How do you grip a patch of protein that offers more charge than grease? This site on a lumazine-binding protein from Bacteroidota is a helix and a neighbouring strand, where a few hydrophobic side chains sit among acids, lysines and other polar groups. A binder has to repay those groups for the water it displaces.

Here is the target: MKTTKEDSLAITQALEDYYFKGIYEGDTDKLRKVLNPGTLLFADIKGQPYFKTLDQYLDGVANRQSPKDSGKPFKGTVISVEVINTIAVAKVHVKMYEFNYDELLSFHKIDNRWMMVNKMFTDVSE

The starting binder is a 113-residue nanobody: DVQLVESGGGLVQPGGSLRLSCAASESTISDYAIAWYRQGPGEQRELVAVIYSGGDTDYADSVKGRFTISRDNAKNMVYLLMSNLRPEDTAVYYCNRGASGPWGQGTQVTVSS

A model of the two together, with the target as the first chain:
């Protein structure tokens, strides 16, 4: 039996095990375990608008040096998760290189799995 | 890649207290939400308590006010302090990073007079 508390924990664990580790390691296979194929990514990074499809995002991940290989700082933290039935929004903070990202991540429960369907984020460094 | 080992179970009388321990074999337990689950005889495994990496906690309604989850990041330990125990708290208790395996052997808690 699943409750809203169990859903919030499941989303948190998917973020910790697949999203943050996937980014840290540059592992697109891990990322695909939590990112739905139709996921869209929107941001404003230091005044520059950003838009990517999932495939464009994952191509970028695969072709850059990962945070793990760079030895530079990385820290992902789940700040909050709000669940309403089969939809949810997670707020996370991602420290990555010189960037401090605040991220709003939308989730949908698809085939009994919580999958990210939208990522909005911005760099909150000074 | 974090292995978690449960300990601290035992036989206790109703109204008693017990502290369970969840030991991590490697560092970085502070990066993860850690949860305690329990499985009573003939029952499904159920979430009991969770502590998030940011320190927030949450509890099943059946144990709220009686159980306290905490962590000591320096020792890579998570604890479950169980107070005012009742016979229905009898179960094998597990700690895990998530609802998907692998599960450890757990630690048996038996509340009986």
């Amino acid at each position: 039996m699943k409750t809203t508390k169990e859903d919030s924990l499941a989303i948190t664990q998917a973020l910790e095990d697949y999203y943050f580790k996937g980014i840290y390691e540059g592992d697109t296979d891990k990322l695909r375990k939590v990112l739905n194929p139709g996921t869209l990514l929107f941001a404003d990074i230091k005044g520059q608008p950003y838009f990517k499809t999932l495939d464009q995002y994952l191509d970028g991940v695969a072709n850059r040096q990962s945070p793990k290989d760079s030895g530079k700082p990385f820290k992902g933290t789940v700040i909050s998760v709000e669940v309403i039935n089969t939809i949810a929004v997670a707020k996370v903070h991602v420290k990555m290189y010189e960037f401090n990202y605040d991220e709003l991540l939308s989730f949908h429960k698809i085939d009994n799995r919580w999958m990210m369907v939208n990522k909005m984020f911005t760099d909150v460094s000074e | 890649d974090v292995q978690l080992v449960e300990s601290g179970g035992g036989l206790v009388q109703p109204g008693g207290s017990l502290r369970l321990s969840c030991a991590a074999s490697e560092s970085t337990i502070s990066d993860y939400a850690i949860a305690w689950y329990r499985q009573g005889p003939g029952e499904q495994r159920e979430l009991v308590a969770v502590i998030y990496s940011g320190g927030d906690t949450d509890y099943a309604d059946s144990v709220k006010g009686r159980f306290t989850i905490s962590r000591d990041n320096a020792k890579n330990m998570v604890y479950l302090l169980m107070s005012n125990l009742r016979p229905e708290d009898t179960a094998v208790y597990y700690c895990n990073r998530g609802a998907s395996g692998p599960w450890g052997q757990g630690t048996q808690v038996t509340v009986s007079s």

All structures and binding changes here come from a model's predictions, not from measurements. Numbering runs sequentially along each chain and follows no antibody scheme.

At the outset, binder L47 and V50 rest against target L9, and binder Y52 against target T12. Binder D31, D58 and R97 form salt bridges with target K75, K5 and D17, respectively. Each step makes replacements in the best binder so far, called the reference, and is judged against it.

Q: What happens to binding in the S53A variant?

A: It likely stays put. Binder S53, in the CDR2 loop, only grazes target E16, and alanine brushes target E16 and T77, while binder Y52 gains a hydrogen bond to target S8. The serine hydroxyl seems to contribute little in this pose. The reference is unchanged.

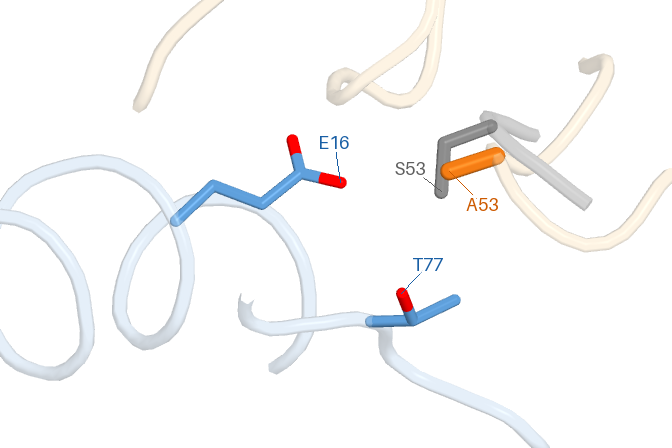
S53A beside target E16 and T77, with the old side chain in gray, the new one in orange and target residues in blue. Dashes in these pictures mark polar contacts in a single prediction; the text goes by what most predictions agree on, which may be fewer bonds.

Q: Would S53P strengthen the binder's grip?

A: No, the predicted grip is far weaker, and serine stays. Its light touch on target E16 gives way to a complex that cannot be placed reliably. Since alanine is tolerated, the trouble may be proline's ring, which restricts the backbone and removes its NH.

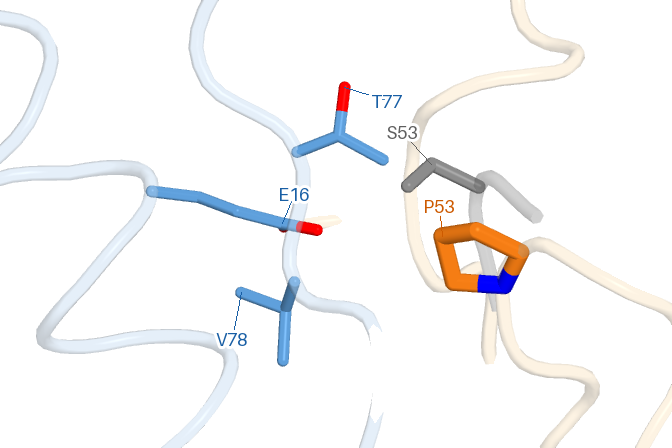
S53P with target E16, T77 and V78.

Q: Before G98Q goes on the order sheet, does it hurt binding?

A: Yes, predicted binding suffers badly, so it is dropped. Binder G98 in CDR3 just reaches target Q13, and the variant has no dependable pose. Glycine may be needed for its small size or its backbone freedom.

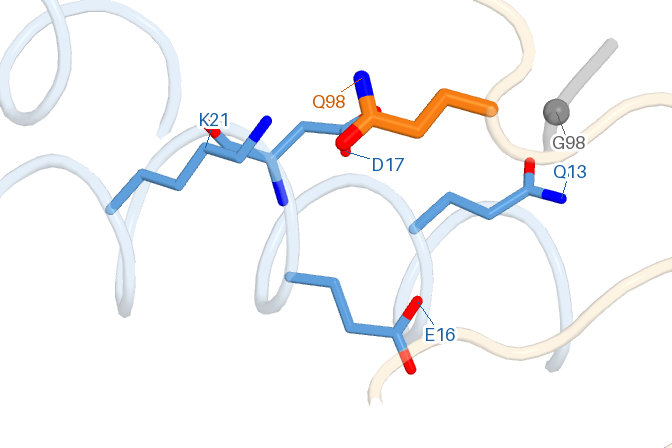
G98Q laid onto the reference pose, with target Q13, E16, D17 and K21.

Q: What is the expected affinity change for R97T?

A: A large predicted decrease, so arginine remains. Binder R97 in CDR3 pairs with target D17, although it also lies near the positive target K21. Threonine is short and uncharged, and no convincing pose emerges, suggesting that the salt bridge outweighs the repulsion.

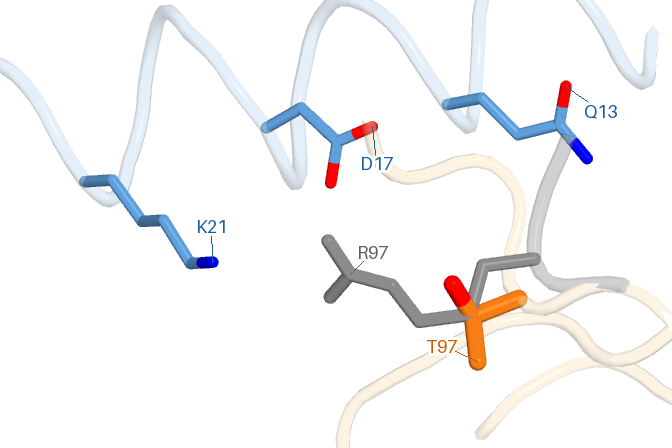
R97T laid onto the reference pose, with target Q13, D17 and K21.

Q: If we make Y32K, do we lose affinity?

A: No, modelled affinity is about the same. Binder Y32 in CDR1 lies against target E16 and K21 and hydrogen-bonds to the latter, whereas lysine merely skims E16. Among other adjustments, binder D31 loses its salt bridge and binder R97 gains one with target E16. Gains and losses may cancel, and the reference keeps tyrosine.

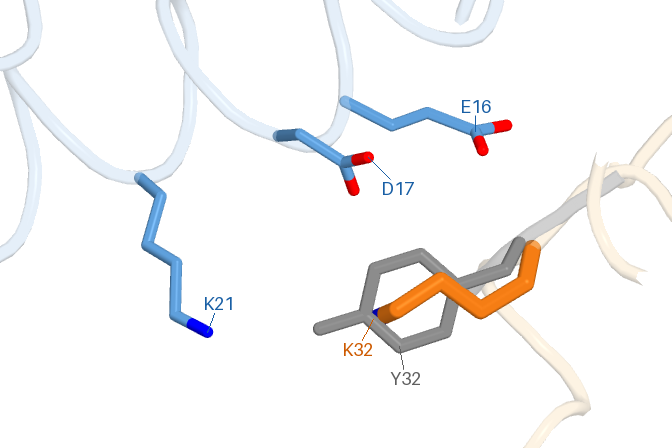
Y32K with target E16, D17 and K21.

Q: Does Y52M weaken or strengthen the association?

A: It is predicted to weaken it, and is set aside. The ring of binder Y52 in CDR2 sits against target T12, while methionine leaves the pose uncertain. A flexible chain is probably a poor substitute for that flat, rigid surface.

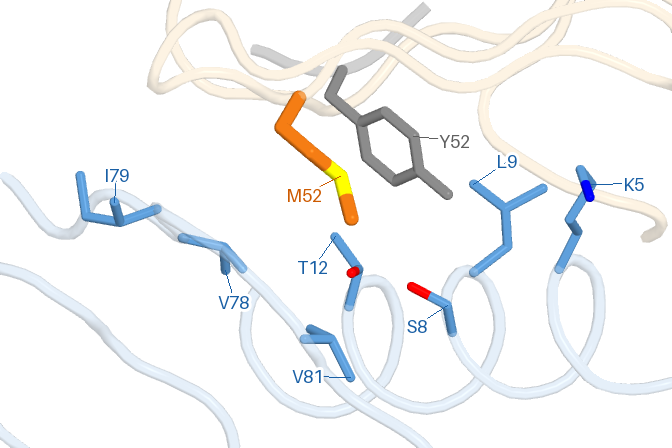
Y52M with nearby target residues, including S8, L9 and T12.

Q: What does I29L do to binding?

A: It likely goes up, and this variant becomes the reference. Neither isoleucine nor leucine at this CDR1 position keeps steady contact with the target, so contacts do not explain the gain. Moving the side chain's branch point might help the loop settle.

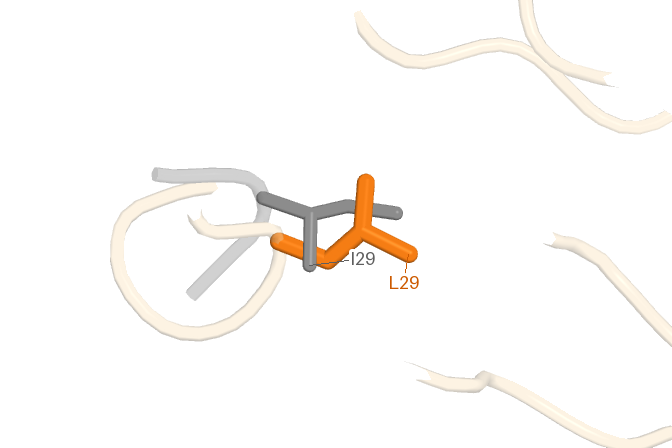
I29L, with no target residue close enough to draw.

Q: Would A33F together with S53Y tighten the grip?

A: No, the computed grip is much weaker, and neither is kept. Binder A33 in CDR1 has a backbone hydrogen bond with target E16, and binder S53 lightly touches target E16, T77 and V78. With two aromatic rings added, no reliable pose is found. Crowding is plausible, though either replacement could be responsible.

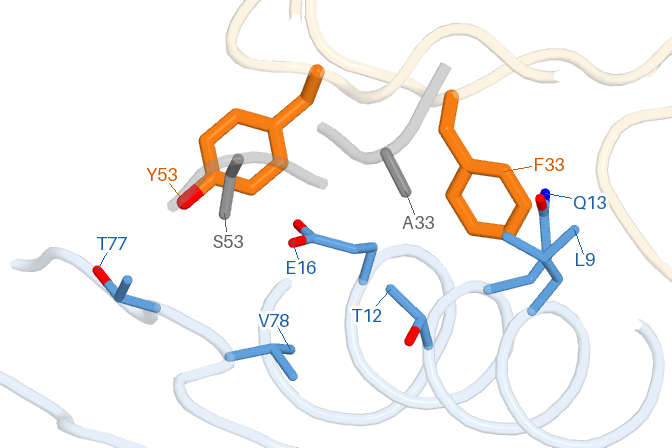
A33F and S53Y with target L9, T12, Q13, E16, T77 and V78.

Q: Before we order A99P, does it harm binding?

A: Yes, binding is predicted to suffer, and the reference stands. Binder A99 in CDR3 nestles against target Q13 and makes a backbone hydrogen bond with target D17. Proline, which has no backbone NH to donate, gives up both contacts and leans on target A10, apparently a poor trade.

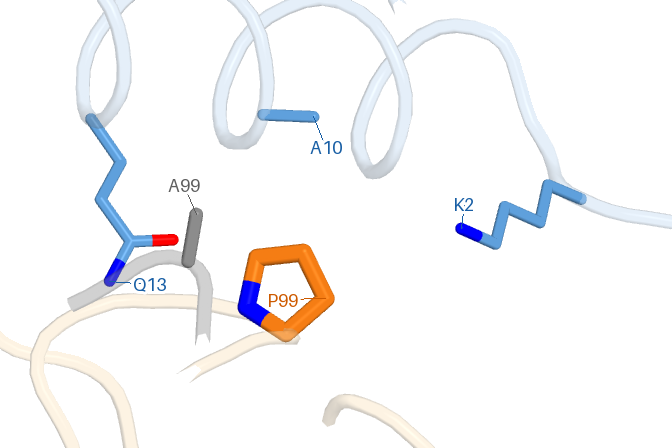
A99P with target K2, A10 and Q13, the old binder laid onto the new pose.

Q: What affinity change should we expect from D31N plus Y59R?

A: A predicted decrease, so both are left behind. In CDR1, asparagine turns the salt bridge between binder D31 and target K75 into a hydrogen bond. In CDR2, position 59 only grazes target K5 with either side chain. Losing the charge pair may matter, but the replacements are not tested separately, and Y32K loses that bridge without a net cost.

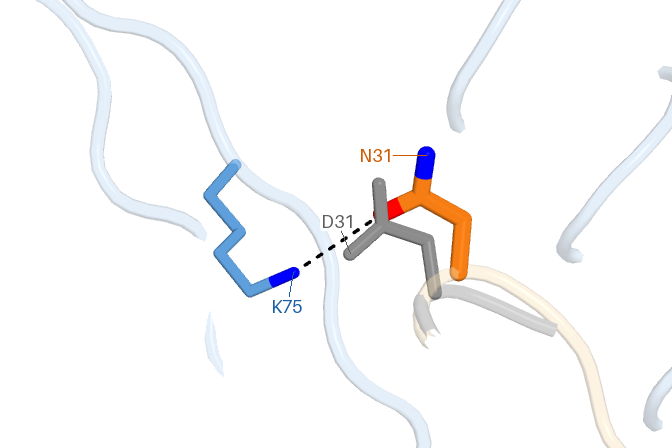
D31N with target K75.

Q: If we make T28D and A99P together, do we lose affinity?

A: No, predicted affinity rises, and both enter the reference. This time binder P99 lies against target Q13, D17 and Y18. Alanine's backbone hydrogen bond to target D17 is gone, but binder S100 supplies one, and binder A33 and N96 gain hydrogen bonds to target Q13.

Since A99P alone fares worse, T28D makes the difference when proline is present. Yet position 28 in CDR1 has no steady target contact before or after, so its effect is presumably indirect.

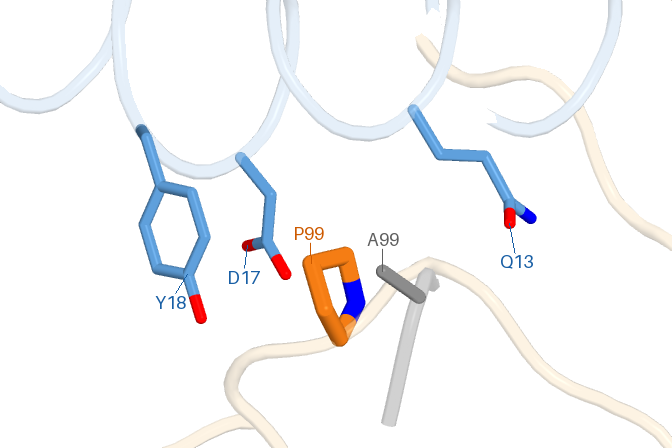
A99P with target Q13, D17 and Y18.

Q: Does G101S weaken or strengthen the association?

A: It strengthens the modelled association and joins the reference. Binder G101 in CDR3 barely reaches target D17, whereas serine hydrogen-bonds to target Q13, whose amide suits a small polar partner. The pose shifts: binder A33 and N96 lose their bonds to target Q13, binder S30 and Y52 gain hydrogen bonds to target K75 and S8, and binder L47 meets target K5. The benefit may come from this whole rearrangement.

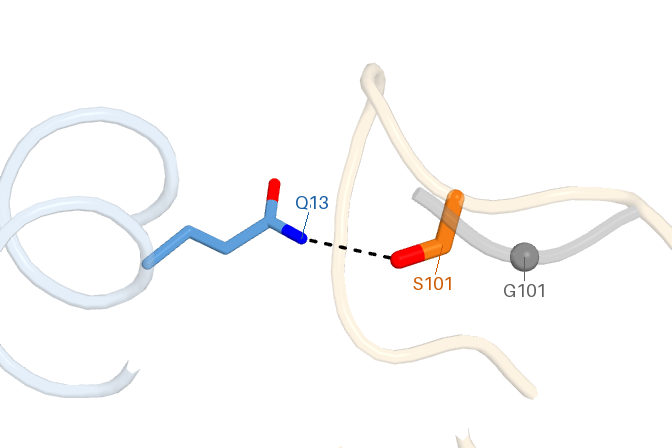
G101S with target Q13, the old binder laid onto the new pose.

Q: What happens to binding with P99T?

A: It likely drops sharply, so proline stays. Binder P99 now only brushes target L9 and Q13. Threonine adds a hydrogen bond to target D17, but the binder moves, the new S30, L47 and Y52 contacts vanish, and its R97 nears the like-charged target K21. Proline's job here may be to hold the loop's shape.

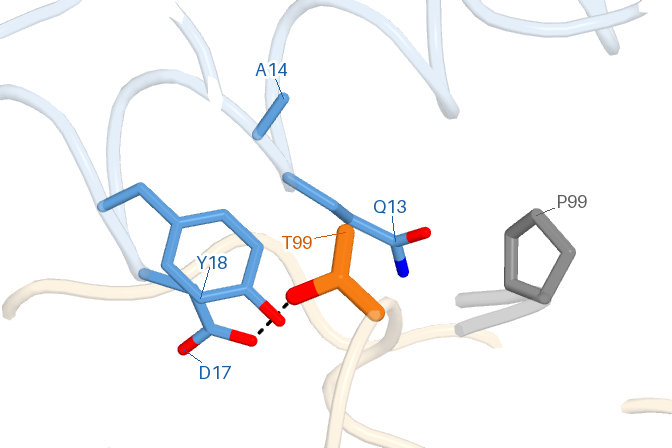
P99T with target Q13, A14, D17 and Y18, the old binder laid onto the new pose.

Q: Would G98N with S101L strengthen the grip?

A: No, it is expected to be far weaker, and the pair is discarded. Where glycine skims target L9 and Q13, binder N98 presses on target D17 and hydrogen-bonds to it. Leucine at 101 loses serine's bond to target Q13, and a shifted pose again costs the S30, L47 and Y52 contacts. The blame cannot be divided, although G98Q also points to a need for glycine.

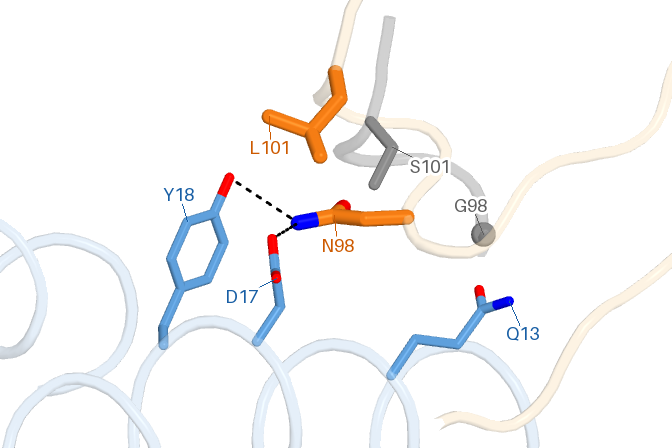
G98N and S101L with target Q13, D17 and Y18, the old binder laid onto the new pose.

Q: Before Y32G and S53E go on the order sheet, does the pair hurt binding?

A: Yes, computed binding falls steeply, and the reference holds. Glycine removes the ring resting on target E16. Binder S53 by now hydrogen-bonds to the backbone of target V78; glutamate instead pairs with target K75 but sits near the negative target E16. The pose moves, breaking the binder's G54 backbone bond to target V78, its S30 bond to target K75 and its R97 bridge to target E16. One new salt bridge apparently cannot cover these losses.

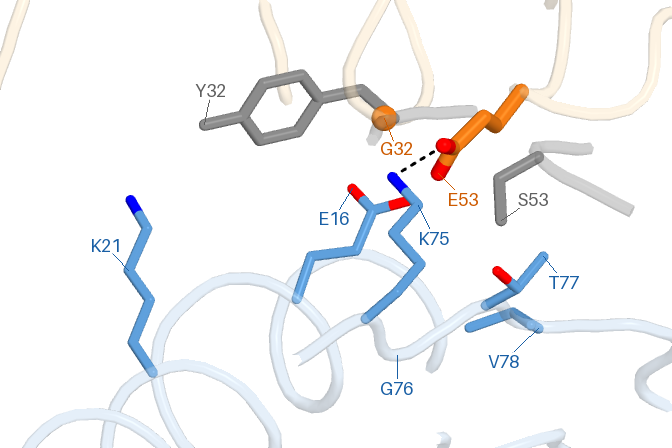
Y32G and S53E with target residues including E16, K21, K75 and V78.

Q: What is the expected affinity change for R97L?

A: A predicted decrease, so arginine is retained. Binder R97 now bridges both target E16 and D17, while leucine only grazes target Q13 and D17. The binder shifts and gains other contacts with target Q13, but loses those of S30, L47 and Y52 with target K75, K5 and S8. As with threonine, a neutral side chain seems a poor match for these acids.

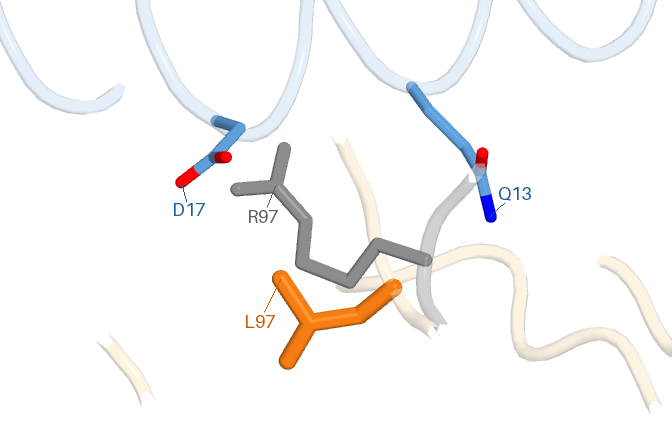
R97L with target Q13 and D17, the old binder laid onto the new pose.

Q: If we make Y32W and S53D, do we lose affinity?

A: Yes, predicted affinity falls a long way, and neither is adopted. In the reference, binder Y32 rests on target E16 and binder S53 bonds to the backbone of target V78. The variant has no trustworthy pose to inspect. A bulkier ring, an acid near target E16, or both could be at fault.

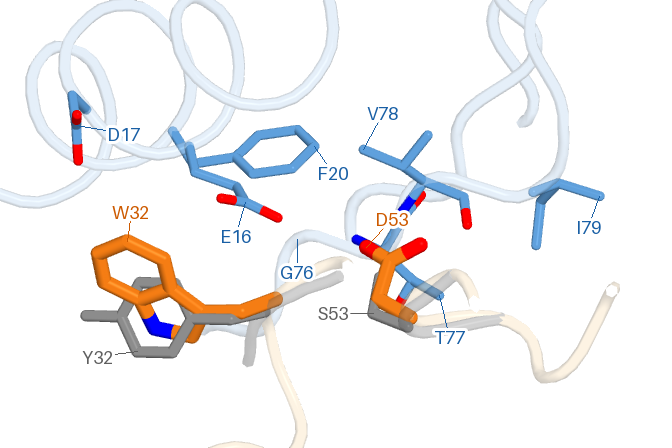
Y32W and S53D laid onto the reference pose, with target residues including E16, D17, F20 and V78.

Q: Does G98R weaken or strengthen the association?

A: It greatly weakens the predicted association, so glycine stays. Binder G98 lightly touches target L9 and Q13, and arginine yields no settled pose despite the acids nearby. Every variant with a side chain here fares badly, which suggests a limit on space or backbone shape.

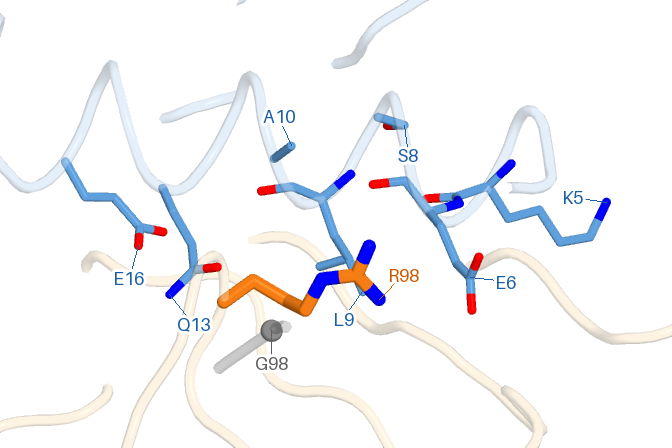
G98R laid onto the reference pose, with target residues including L9, Q13 and E16.

The best design overall carries T28D, I29L, A99P and G101S. Its predicted binding is far better than that of the starting nanobody, with moderate confidence in the modelled interface.

Its sequence is: DVQLVESGGGLVQPGGSLRLSCAASESDLSDYAIAWYRQGPGEQRELVAVIYSGGDTDYADSVKGRFTISRDNAKNMVYLLMSNLRPEDTAVYYCNRGPSSPWGQGTQVTVSS

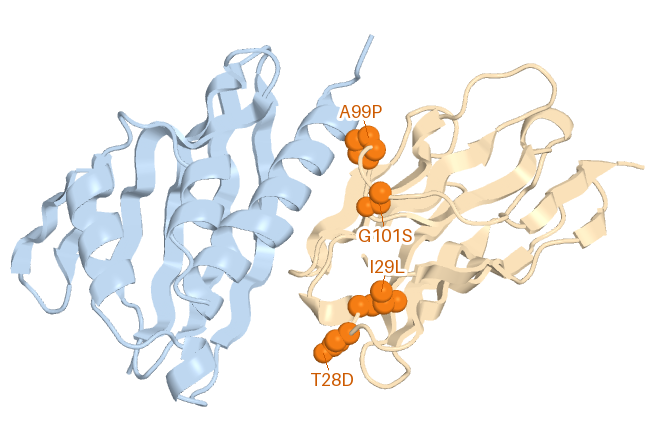
The final complex, with the target in pale blue, the binder in pale orange and the side chains that differ from the start as orange spheres.

So what does this target want? The predictions favor a small hydrophobic patch surrounded by matched polar groups. Binder A35, L47 and V50 cover target L9, and the aromatic binder Y52 lies on target T12 while bonding to target S8. A long positive side chain at binder 97 serves target E16 and D17, and acids at binder 31 and 58 meet target K75 and K5. Small polar residues complete the fit: binder S30 at target K75, binder S53 and G54 along the backbone of target V78, and binder S100 and S101 at target Q13.

The predictions also favor binder residues that touch little or nothing: leucine at 29, glycine at 98, and proline at 99 when aspartate is at 28. They argue against neutralizing 97, swapping the ring at 52 for methionine or putting proline at 53. Bulk at 33 and bulky or acidic groups at 53 look risky too, though that evidence comes only from paired replacements. Above all, they discourage adding one attractive contact at the price of a pose that supports many others.